The target is pyridoxamine 5'-phosphate oxidase from Heliobacterium.

Target sequence: MKEAIEFLNAHKTGCFATVENGKPRVRPWAFMLEDGGKFWFCTANNKDVYRQLKENPHMEFTSWEVFTIFRISGEVKFSQDIEMKKKILEENPGLKSLYGANDPVFEIFYLEHGNISFAGKTYEF

Starting nanobody, numbered sequentially along the chain: QVQLVESGGALVQPGGSLRLSCAASGFTVSKVNMRWYRQAPGKEREWVAGMKPGTGYTSYEDSVKGRFTISRDDARNTVYLQMNSLKPEDTAVYYCNVMAKRMYWGQGTQVTVSS

Modelled complex:
């Protein structure tokens, strides 16, 4: 699992899948960071992703390089942790043009439990 | 048609005060998230302050908290940024922004804090 997380940190941009009324929805998205066994993402609360995850927390994120594929899935939880919002903005400075840590439209969410698929192996966490 | 027109930018001395205005048209300021951003020379544009629709709950970037105040005049459909205890690092172009179906931006107004 250490190698899978290293790959994810090197390939943060990919595709993010959600569920809407029993149907799949997918769009380009970015992974933010891993900290303390949690895999963090962000959104704005006026986006379809936010509404879709609030109605159904199941997601999958995938990223890849050539023939190597990373996938992570599970049920997300939203957080109001200001210190984590600040850490996400510090580690992803381009987001500061969109959000501030105290900005009420800025939402962060994480996976704490789920499945990772990488390099022919599956990990449950 | 959504329009945002900022005004009130000026040259001020450190410790001074300034009030910026954002005249809005094409929507009702009390029904949307109204926001102020700034862009200092050579830097990315940054969120400074915001006001939620309805109750008008306000929030601020940490470096301006206690010095800046966002407010709104619903009758004039106008949002303000009162800036007190201004510092040279507050020098920037200030932008009004609304987050609706998409982001809309004003033209910006220049604030320069210099002795």
């Amino acid at each position: 699992m250490k190698e899978a997380i290293e790959f994810l940190n090197a390939h943060k941009t990919g595709c993010f899948a959600t569920v809407e009324n029993g149907k799949p929805r997918v769009r380009p998205w970015a992974f933010m960071l891993e900290d303390g066994g949690k895999f963090w993402f962000c959104t704005a609360n006026n986006k379809d992703v936010y509404r879709q995850l609030k109605e159904n927390p199941h997601m999958e994120f995938t990223s890849w390089e050539v023939f190597t594929i990373f996938r992570i899935s599970g049920e997300v939880k939203f957080s109001q942790d200001i210190e984590m919002k600040k850490k996400i903005l510090e580690e992803n400075p381009g987001l500061k043009s969109l959000y501030g840590a105290n900005d009420p439209v800025f939402e962060i969410f994480y996976l704490e439990h789920g499945n990772i698929s990488f390099a022919g192996k599956t990990y449950e966490f | 048609q959504v329009q945002l027109v900022e005004s009130g930018g000026a040259l001020v001395q450190p410790g001074g005060s300034l009030r910026l205005s954002c005249a809005a048209s094409g929507f009702t300021v009390s029904k949307v998230n109204m926001r102020w951003y700034r862009q200092a020379p050579g830097k990315e544009r940054e969120w400074v302050a915001g006001m939620k629709p309805g109750t008008g709950y306000t929030s601020y970037e940490d470096s301006v908290k206690g010095r800046f105040t966002i407010s709104r005049d619903d009758a004039r459909n106008t949002v303000y940024l009162q800036m007190n205890s201004l510092k040279p690092e507050d020098t920037a172009v200030y932008y009004c922004n609304v987050m609706a179906k998409r982001m809309y931006w004003g033209q910006g107004t220049q604030v320069t804090v210099s002795s």

All structures and binding outcomes here are computational predictions, and none has been measured.

## Candidate 1: V32A

The binder's V32, in CDR1, has no consistent contact with the target, and V32A trims it to a methyl group. The candidate ranks higher than the starting design and becomes the incumbent. A32 stays clear of the target too, so the contacts don't explain the gain. An indirect effect on the loop's shape is possible.

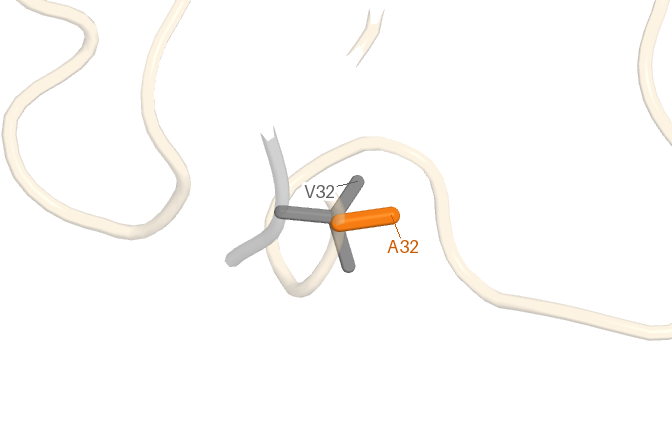
V32A, with no target residue near enough to draw; close-ups show the old side chain in gray, the new one in orange and target residues in blue. These views use one predicted model apiece and draw its polar contacts as dashes; the text goes by what most predictions agree on, which may be fewer bonds.

## Candidate 2: S59L

S59, in the binder's CDR2, only grazes the target's N102 and P104. With leucine in its place, predicted affinity falls, and the incumbent stays. L59 rests against P104, and the binder's M99 picks up the target's V105, yet the added contact doesn't pay. A bulky, purely hydrophobic side chain may fit poorly beside this largely polar target loop.

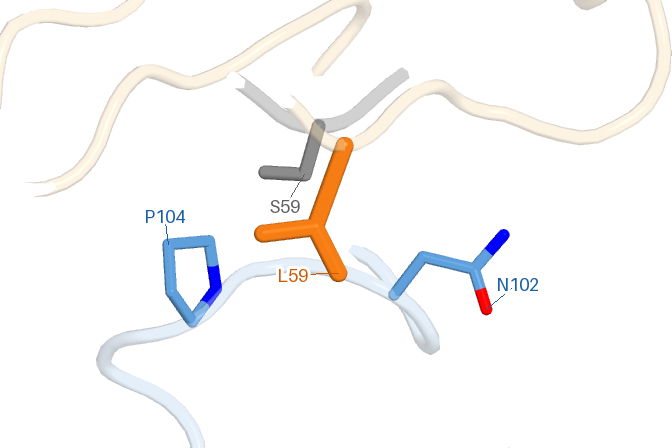
S59L beside the target's N102 and P104.

## Candidate 3: R35T

The binder's R35, in CDR1, hydrogen bonds to the backbone of the target's L98 and forms a salt bridge with its D103. The swap puts a short, neutral threonine there. The modelled interface deteriorates sharply, and the swap is dropped. The binder can no longer be placed reliably, so there are no new contacts to read. Threonine presumably lacks both the reach and the charge that let arginine tie those two sites together.

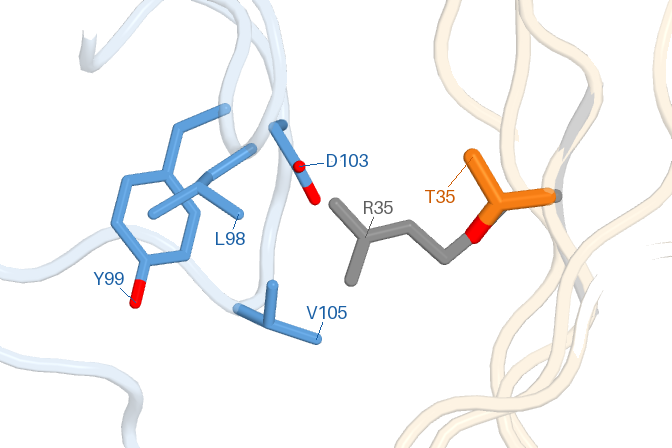
R35T laid onto the earlier design's pose, with the target's L98, Y99, D103 and V105.

## Candidate 4: K101N

K101, in the binder's CDR3, brushes the target's N46. Replacing it with asparagine leaves predicted affinity essentially unchanged, so the incumbent keeps its lysine. N101 makes no lasting contact, which suggests that the lysine's charge and glancing touch contribute little.

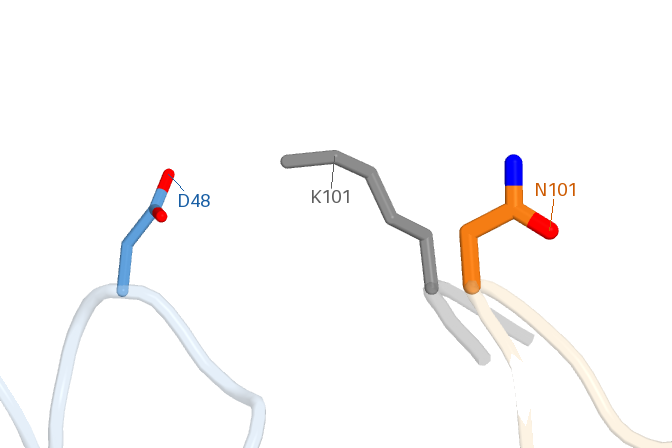
K101N near the target's D48.

## Candidate 5: R35H and M103Y

This candidate pairs two binder swaps. Histidine replaces R35, which holds the target's L98 backbone and D103, and tyrosine replaces CDR3's M103, which lies against L98. The result is far inferior by the score, and neither swap is kept. The model finds no dependable binding arrangement.

Histidine is shorter than arginine and mostly uncharged at neutral pH. Since R35T alone did similar damage, losing the arginine could account for everything, and the tyrosine's own effect remains unknown.

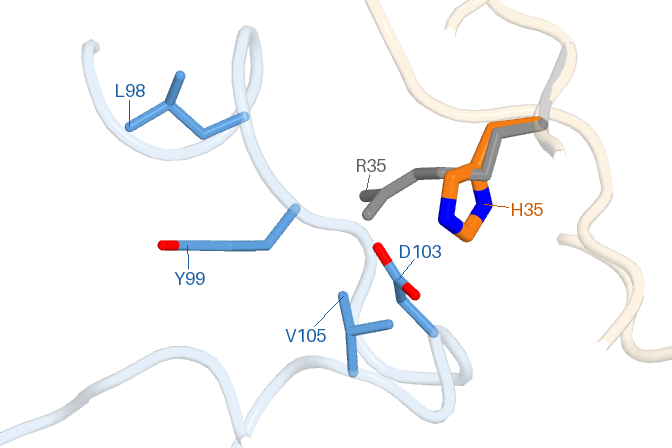
R35H laid onto the earlier design's pose, with the target's L98, Y99, D103 and V105.

## Candidate 6: M99L and M103V

Two methionines in the binder's CDR3 change together: M99, which sits against the target's N46, and M103, which covers its L98. The candidate ranks lower and is set aside.

L99 touches the target's V105 and hydrogen bonds to N46 through its backbone, while the binder's A100 loses its own bond to N46. V103 hardly reaches L98. The binder's Y37 also gives up its packing against L98, meeting the target's S97 and Y99 backbone instead, and the binder's W47 gains a hydrogen bond to D103. Poorer coverage of the greasy L98 side chain is a plausible cause, though this candidate cannot separate the two swaps.

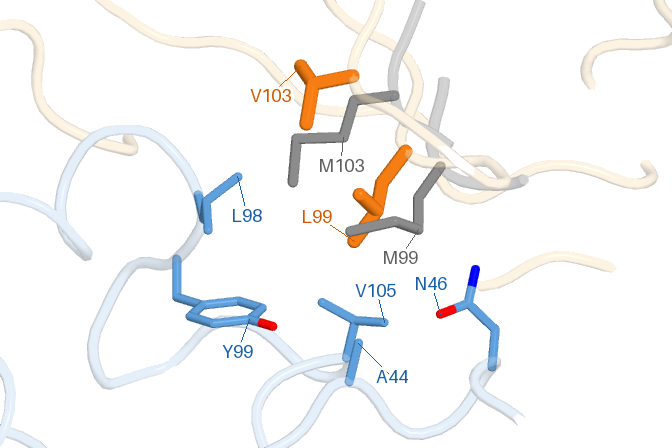
M99L and M103V, with the target's A44, N46, L98, Y99 and V105.

## Candidate 7: A100M

The binder's A100 hydrogen bonds through its backbone to the target's N46. With methionine here, the design ranks about level with the incumbent, which stands. M100 makes the same bond. That interaction belongs to the main chain, so the longer side chain apparently has little to add.

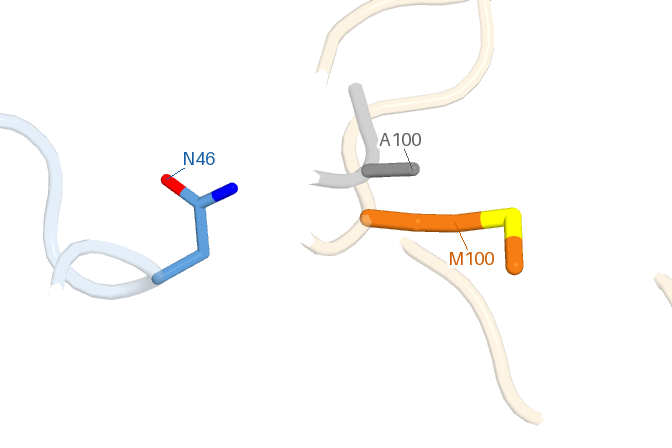
A100M next to the target's N46.

## Candidate 8: Y57T

Y57, in the binder's CDR2, has no regular partner on the target. The swap exchanges its aromatic ring for a small, polar threonine. The modelled interface improves, and Y57T joins V32A in the incumbent. T57 doesn't engage the target either, so direct contacts offer no explanation.

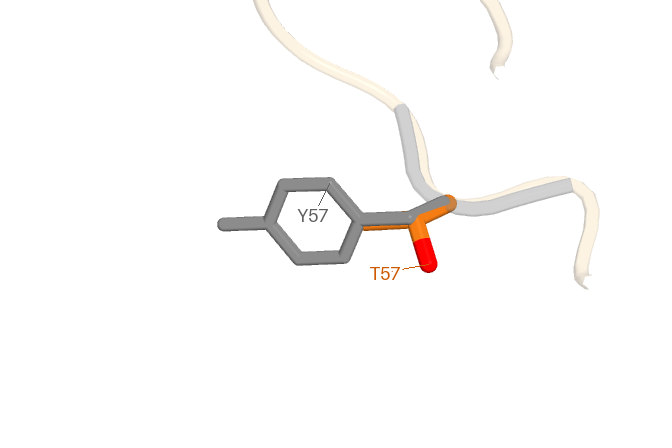
Y57T, with no target residue close enough to be shown.

## Candidate 9: K52V and M99L

The binder's K52, in CDR2, leans on the target's P104, and its M99 now contacts the target's N46 and V105. They become valine and leucine, respectively. Predicted affinity rises, and both swaps are carried forward.

V52 and L99 have the same partners as the residues they replace. Removing a charge from beside the nonpolar proline may help, or leucine may fill its spot with less flexibility than methionine, but neither swap is tested alone. Finding M99L in an improved design does shift suspicion for candidate 6 toward M103V.

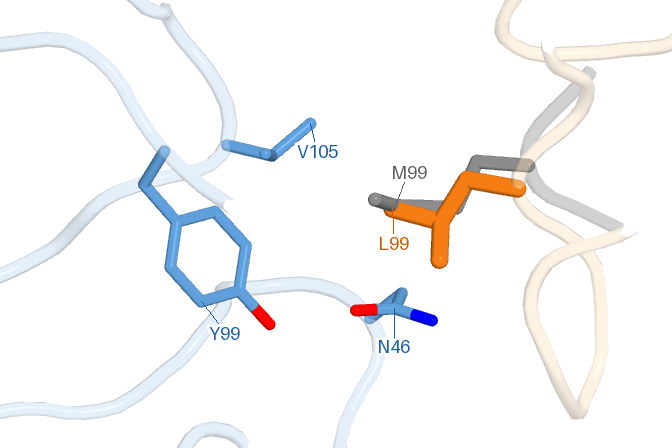
M99L, with the target's N46, Y99 and V105.

## Candidate 10: L99I

The binder's new L99 nestles against the target's N46 and V105. Its isomer isoleucine makes no appreciable difference to the ranking, and leucine stays. I99 reaches the same two residues, so the position of the branch seems unimportant here.

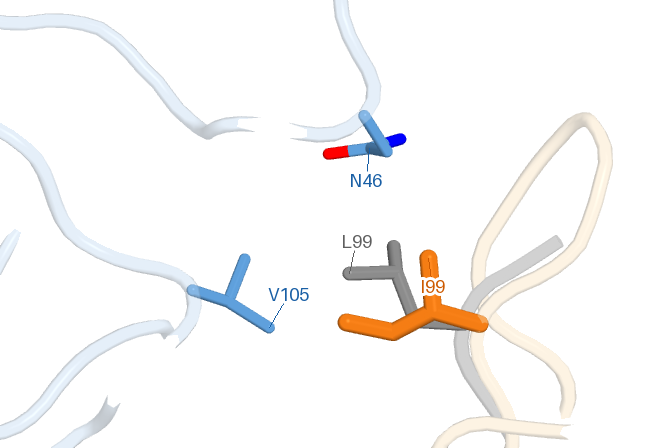
L99I against the target's N46 and V105.

## Candidate 11: M103E

In the incumbent, the binder's M103 lies across the target's L98 and Y99. Glutamate offers similar length with a negative charge. The modelled interface deteriorates, so methionine is retained.

E103 only skims L98 and loses the target's Y99. The binder's N33 gains contact with V105 and its W47 hydrogen bonds to D103, but these don't compensate. A carboxylate is costly to take out of water and probably makes a poor cover for leucine and tyrosine. Together with the valine result, this suggests the position needs both reach and nonpolar character.

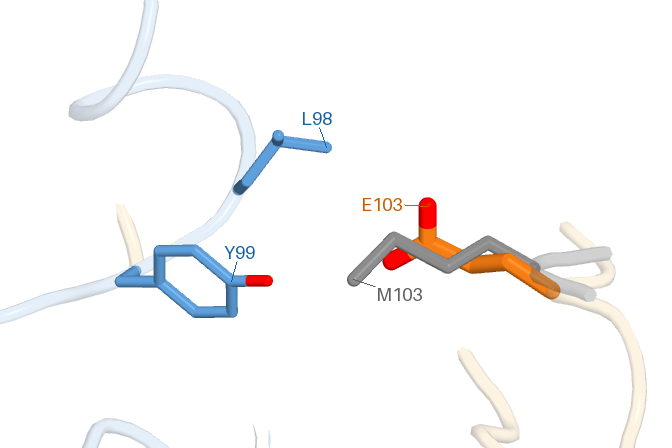
M103E facing the target's L98 and Y99.

## Candidate 12: S59D

The binder's S59, now resting on the target's P104, becomes aspartate. Predicted affinity holds about steady, and the swap is not adopted. D59 touches both N102 and P104. Elsewhere, the binder's N33 meets V105, while its W47 contacts P104 and hydrogen bonds to D103. Again, more contacts don't mean a better rank. Aspartate's small size and polarity may be why it is tolerated where leucine is not.

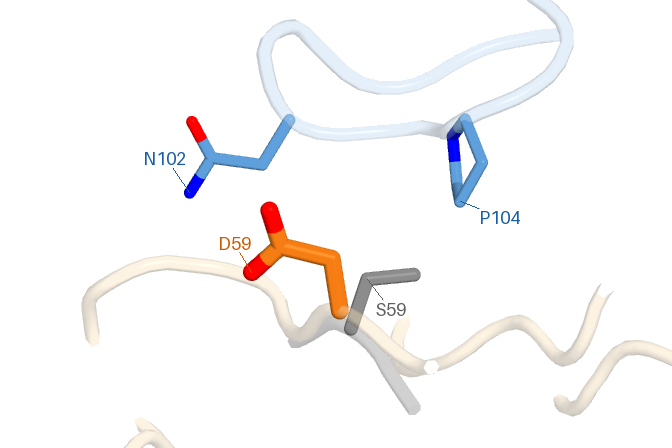
S59D alongside the target's N102 and P104.

## Candidate 13: L99Y

Tyrosine brings an aromatic ring to the binder's position 99, where leucine contacts the target's N46 and V105. The candidate is on a par with the incumbent by the score, so L99 remains. The new tyrosine touches the target's A44, Y99 and V105 and hydrogen bonds to that Y99, while the binder's N33 also reaches V105. Contact with N46 is lost, so the ring may simply trade one set of interactions for another of similar worth.

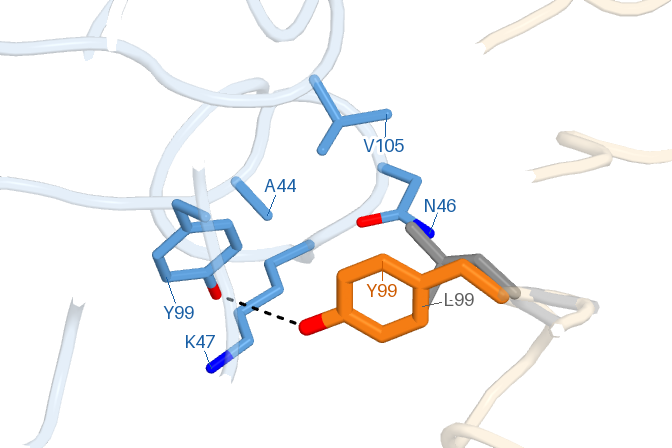
L99Y among the target's A44, N46, K47, Y99 and V105.

## Candidate 14: V52G

The binder's V52 sits against the target's P104, and glycine removes the side chain altogether. The ranking hardly moves, and the incumbent keeps valine. G52 has no stable contact with the target, so valine's touch on P104 appears dispensable. If position 52 contributed to the gain in candidate 9, shedding lysine probably mattered more than acquiring valine.

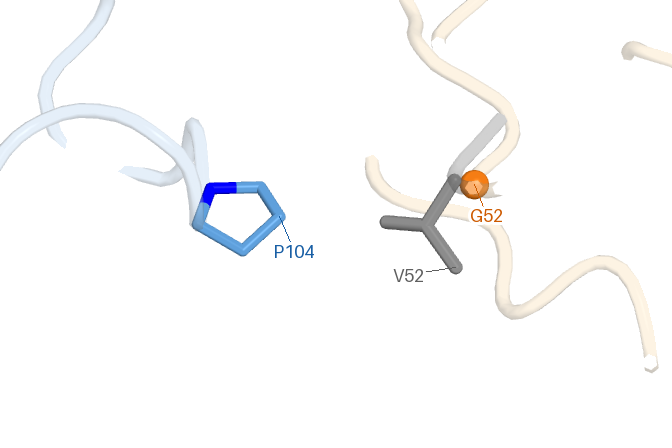
V52G near the target's P104.

## Candidate 15: S59T

This swap adds a methyl group to the binder's S59, which contacts the target's P104. The modelled interface is about as good as before, and serine stays. T59 keeps the P104 contact, while the binder's V52 loses its own. Serine, aspartate and threonine now look interchangeable, consistent with a preference for something small and polar.

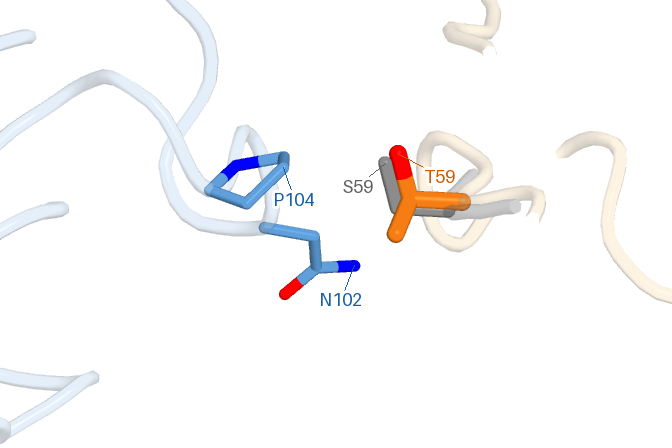
S59T by the target's N102 and P104.

## Candidate 16: R35Q

Glutamine, a fairly long hydrogen bond donor, replaces the binder's R35 and its links to the target's L98 backbone and D103. Predicted affinity falls steeply, and arginine is retained. As with threonine and histidine, no trustworthy placement of the binder emerges. Hydrogen bonding ability alone seems insufficient, and the site likely needs arginine's full length and positive charge.

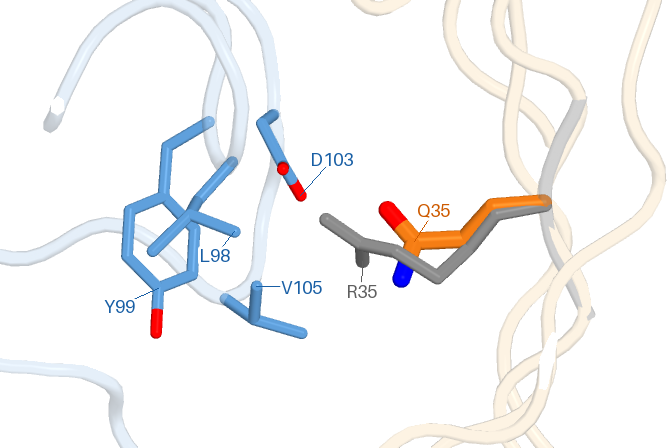
R35Q laid onto the earlier design's pose, with the target's L98, Y99, D103 and V105.

## Candidate 17: S30R

S30, in the binder's CDR1, makes no sustained contact with the target. With arginine there, the candidate ranks much the same, and the incumbent is unchanged. R30 finds no partner either, so its added charge probably sits too far from the interface to matter.

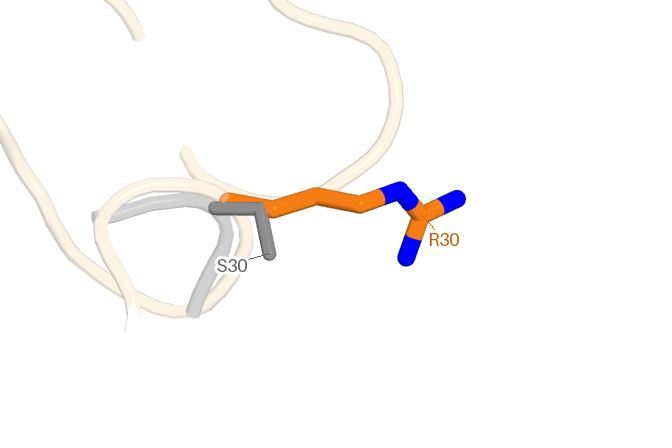
S30R, with no target residue within drawing range.

## What the predictions favor

The best design overall is candidate 9, carrying V32A, K52V, Y57T and M99L. It ranks far higher than the starting nanobody, and its interface is predicted with confidence.

Final sequence: QVQLVESGGALVQPGGSLRLSCAASGFTVSKANMRWYRQAPGKEREWVAGMVPGTGTTSYEDSVKGRFTISRDDARNTVYLQMNSLKPEDTAVYYCNVLAKRMYWGQGTQVTVSS

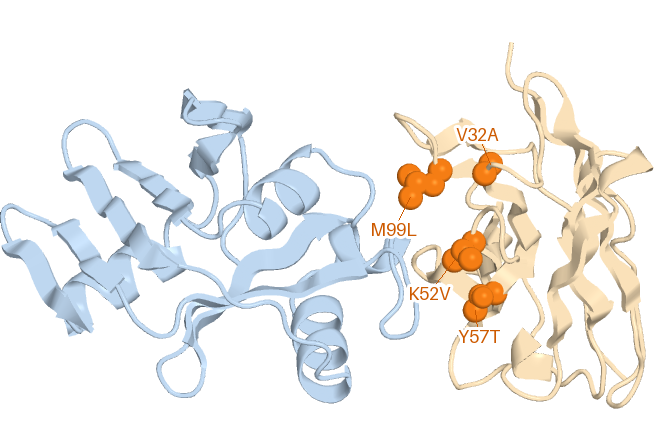
The final complex, with the target in pale blue, the binder in pale orange and the side chains that differ from the start as orange spheres.

Above all, the predictions favor arginine at binder position 35, bridging the target's D103 and the backbone of its helical L98. Next comes a long, nonpolar side chain at binder position 103, where methionine covers the target's L98 and Y99.

The binder's framework supplies much of the rest. Y37 touches and hydrogen bonds to L98, W47 lies along the target loop from Y99 to D103, the Y60 backbone bonds to N102, and D62 engages both N102 and K86. None of these four was swapped, so their importance is inferred from contacts alone.

Other binder positions are more forgiving. Position 99, by the target's V105, accepts leucine, isoleucine or tyrosine. Position 100 bonds to N46 through its backbone with either alanine or methionine. Near the target's P104, valine or glycine serves at 52 and a small polar residue at 59. Alanine at 32 and threonine at 57 are favored although neither shows a consistent contact.

The predictions argue against replacing R35, putting a negative charge or probably a short side chain at 103, and placing a bulky hydrophobe such as leucine at 59. Extra contacts alone are no reason to keep a swap, since several candidates gain them without ranking higher.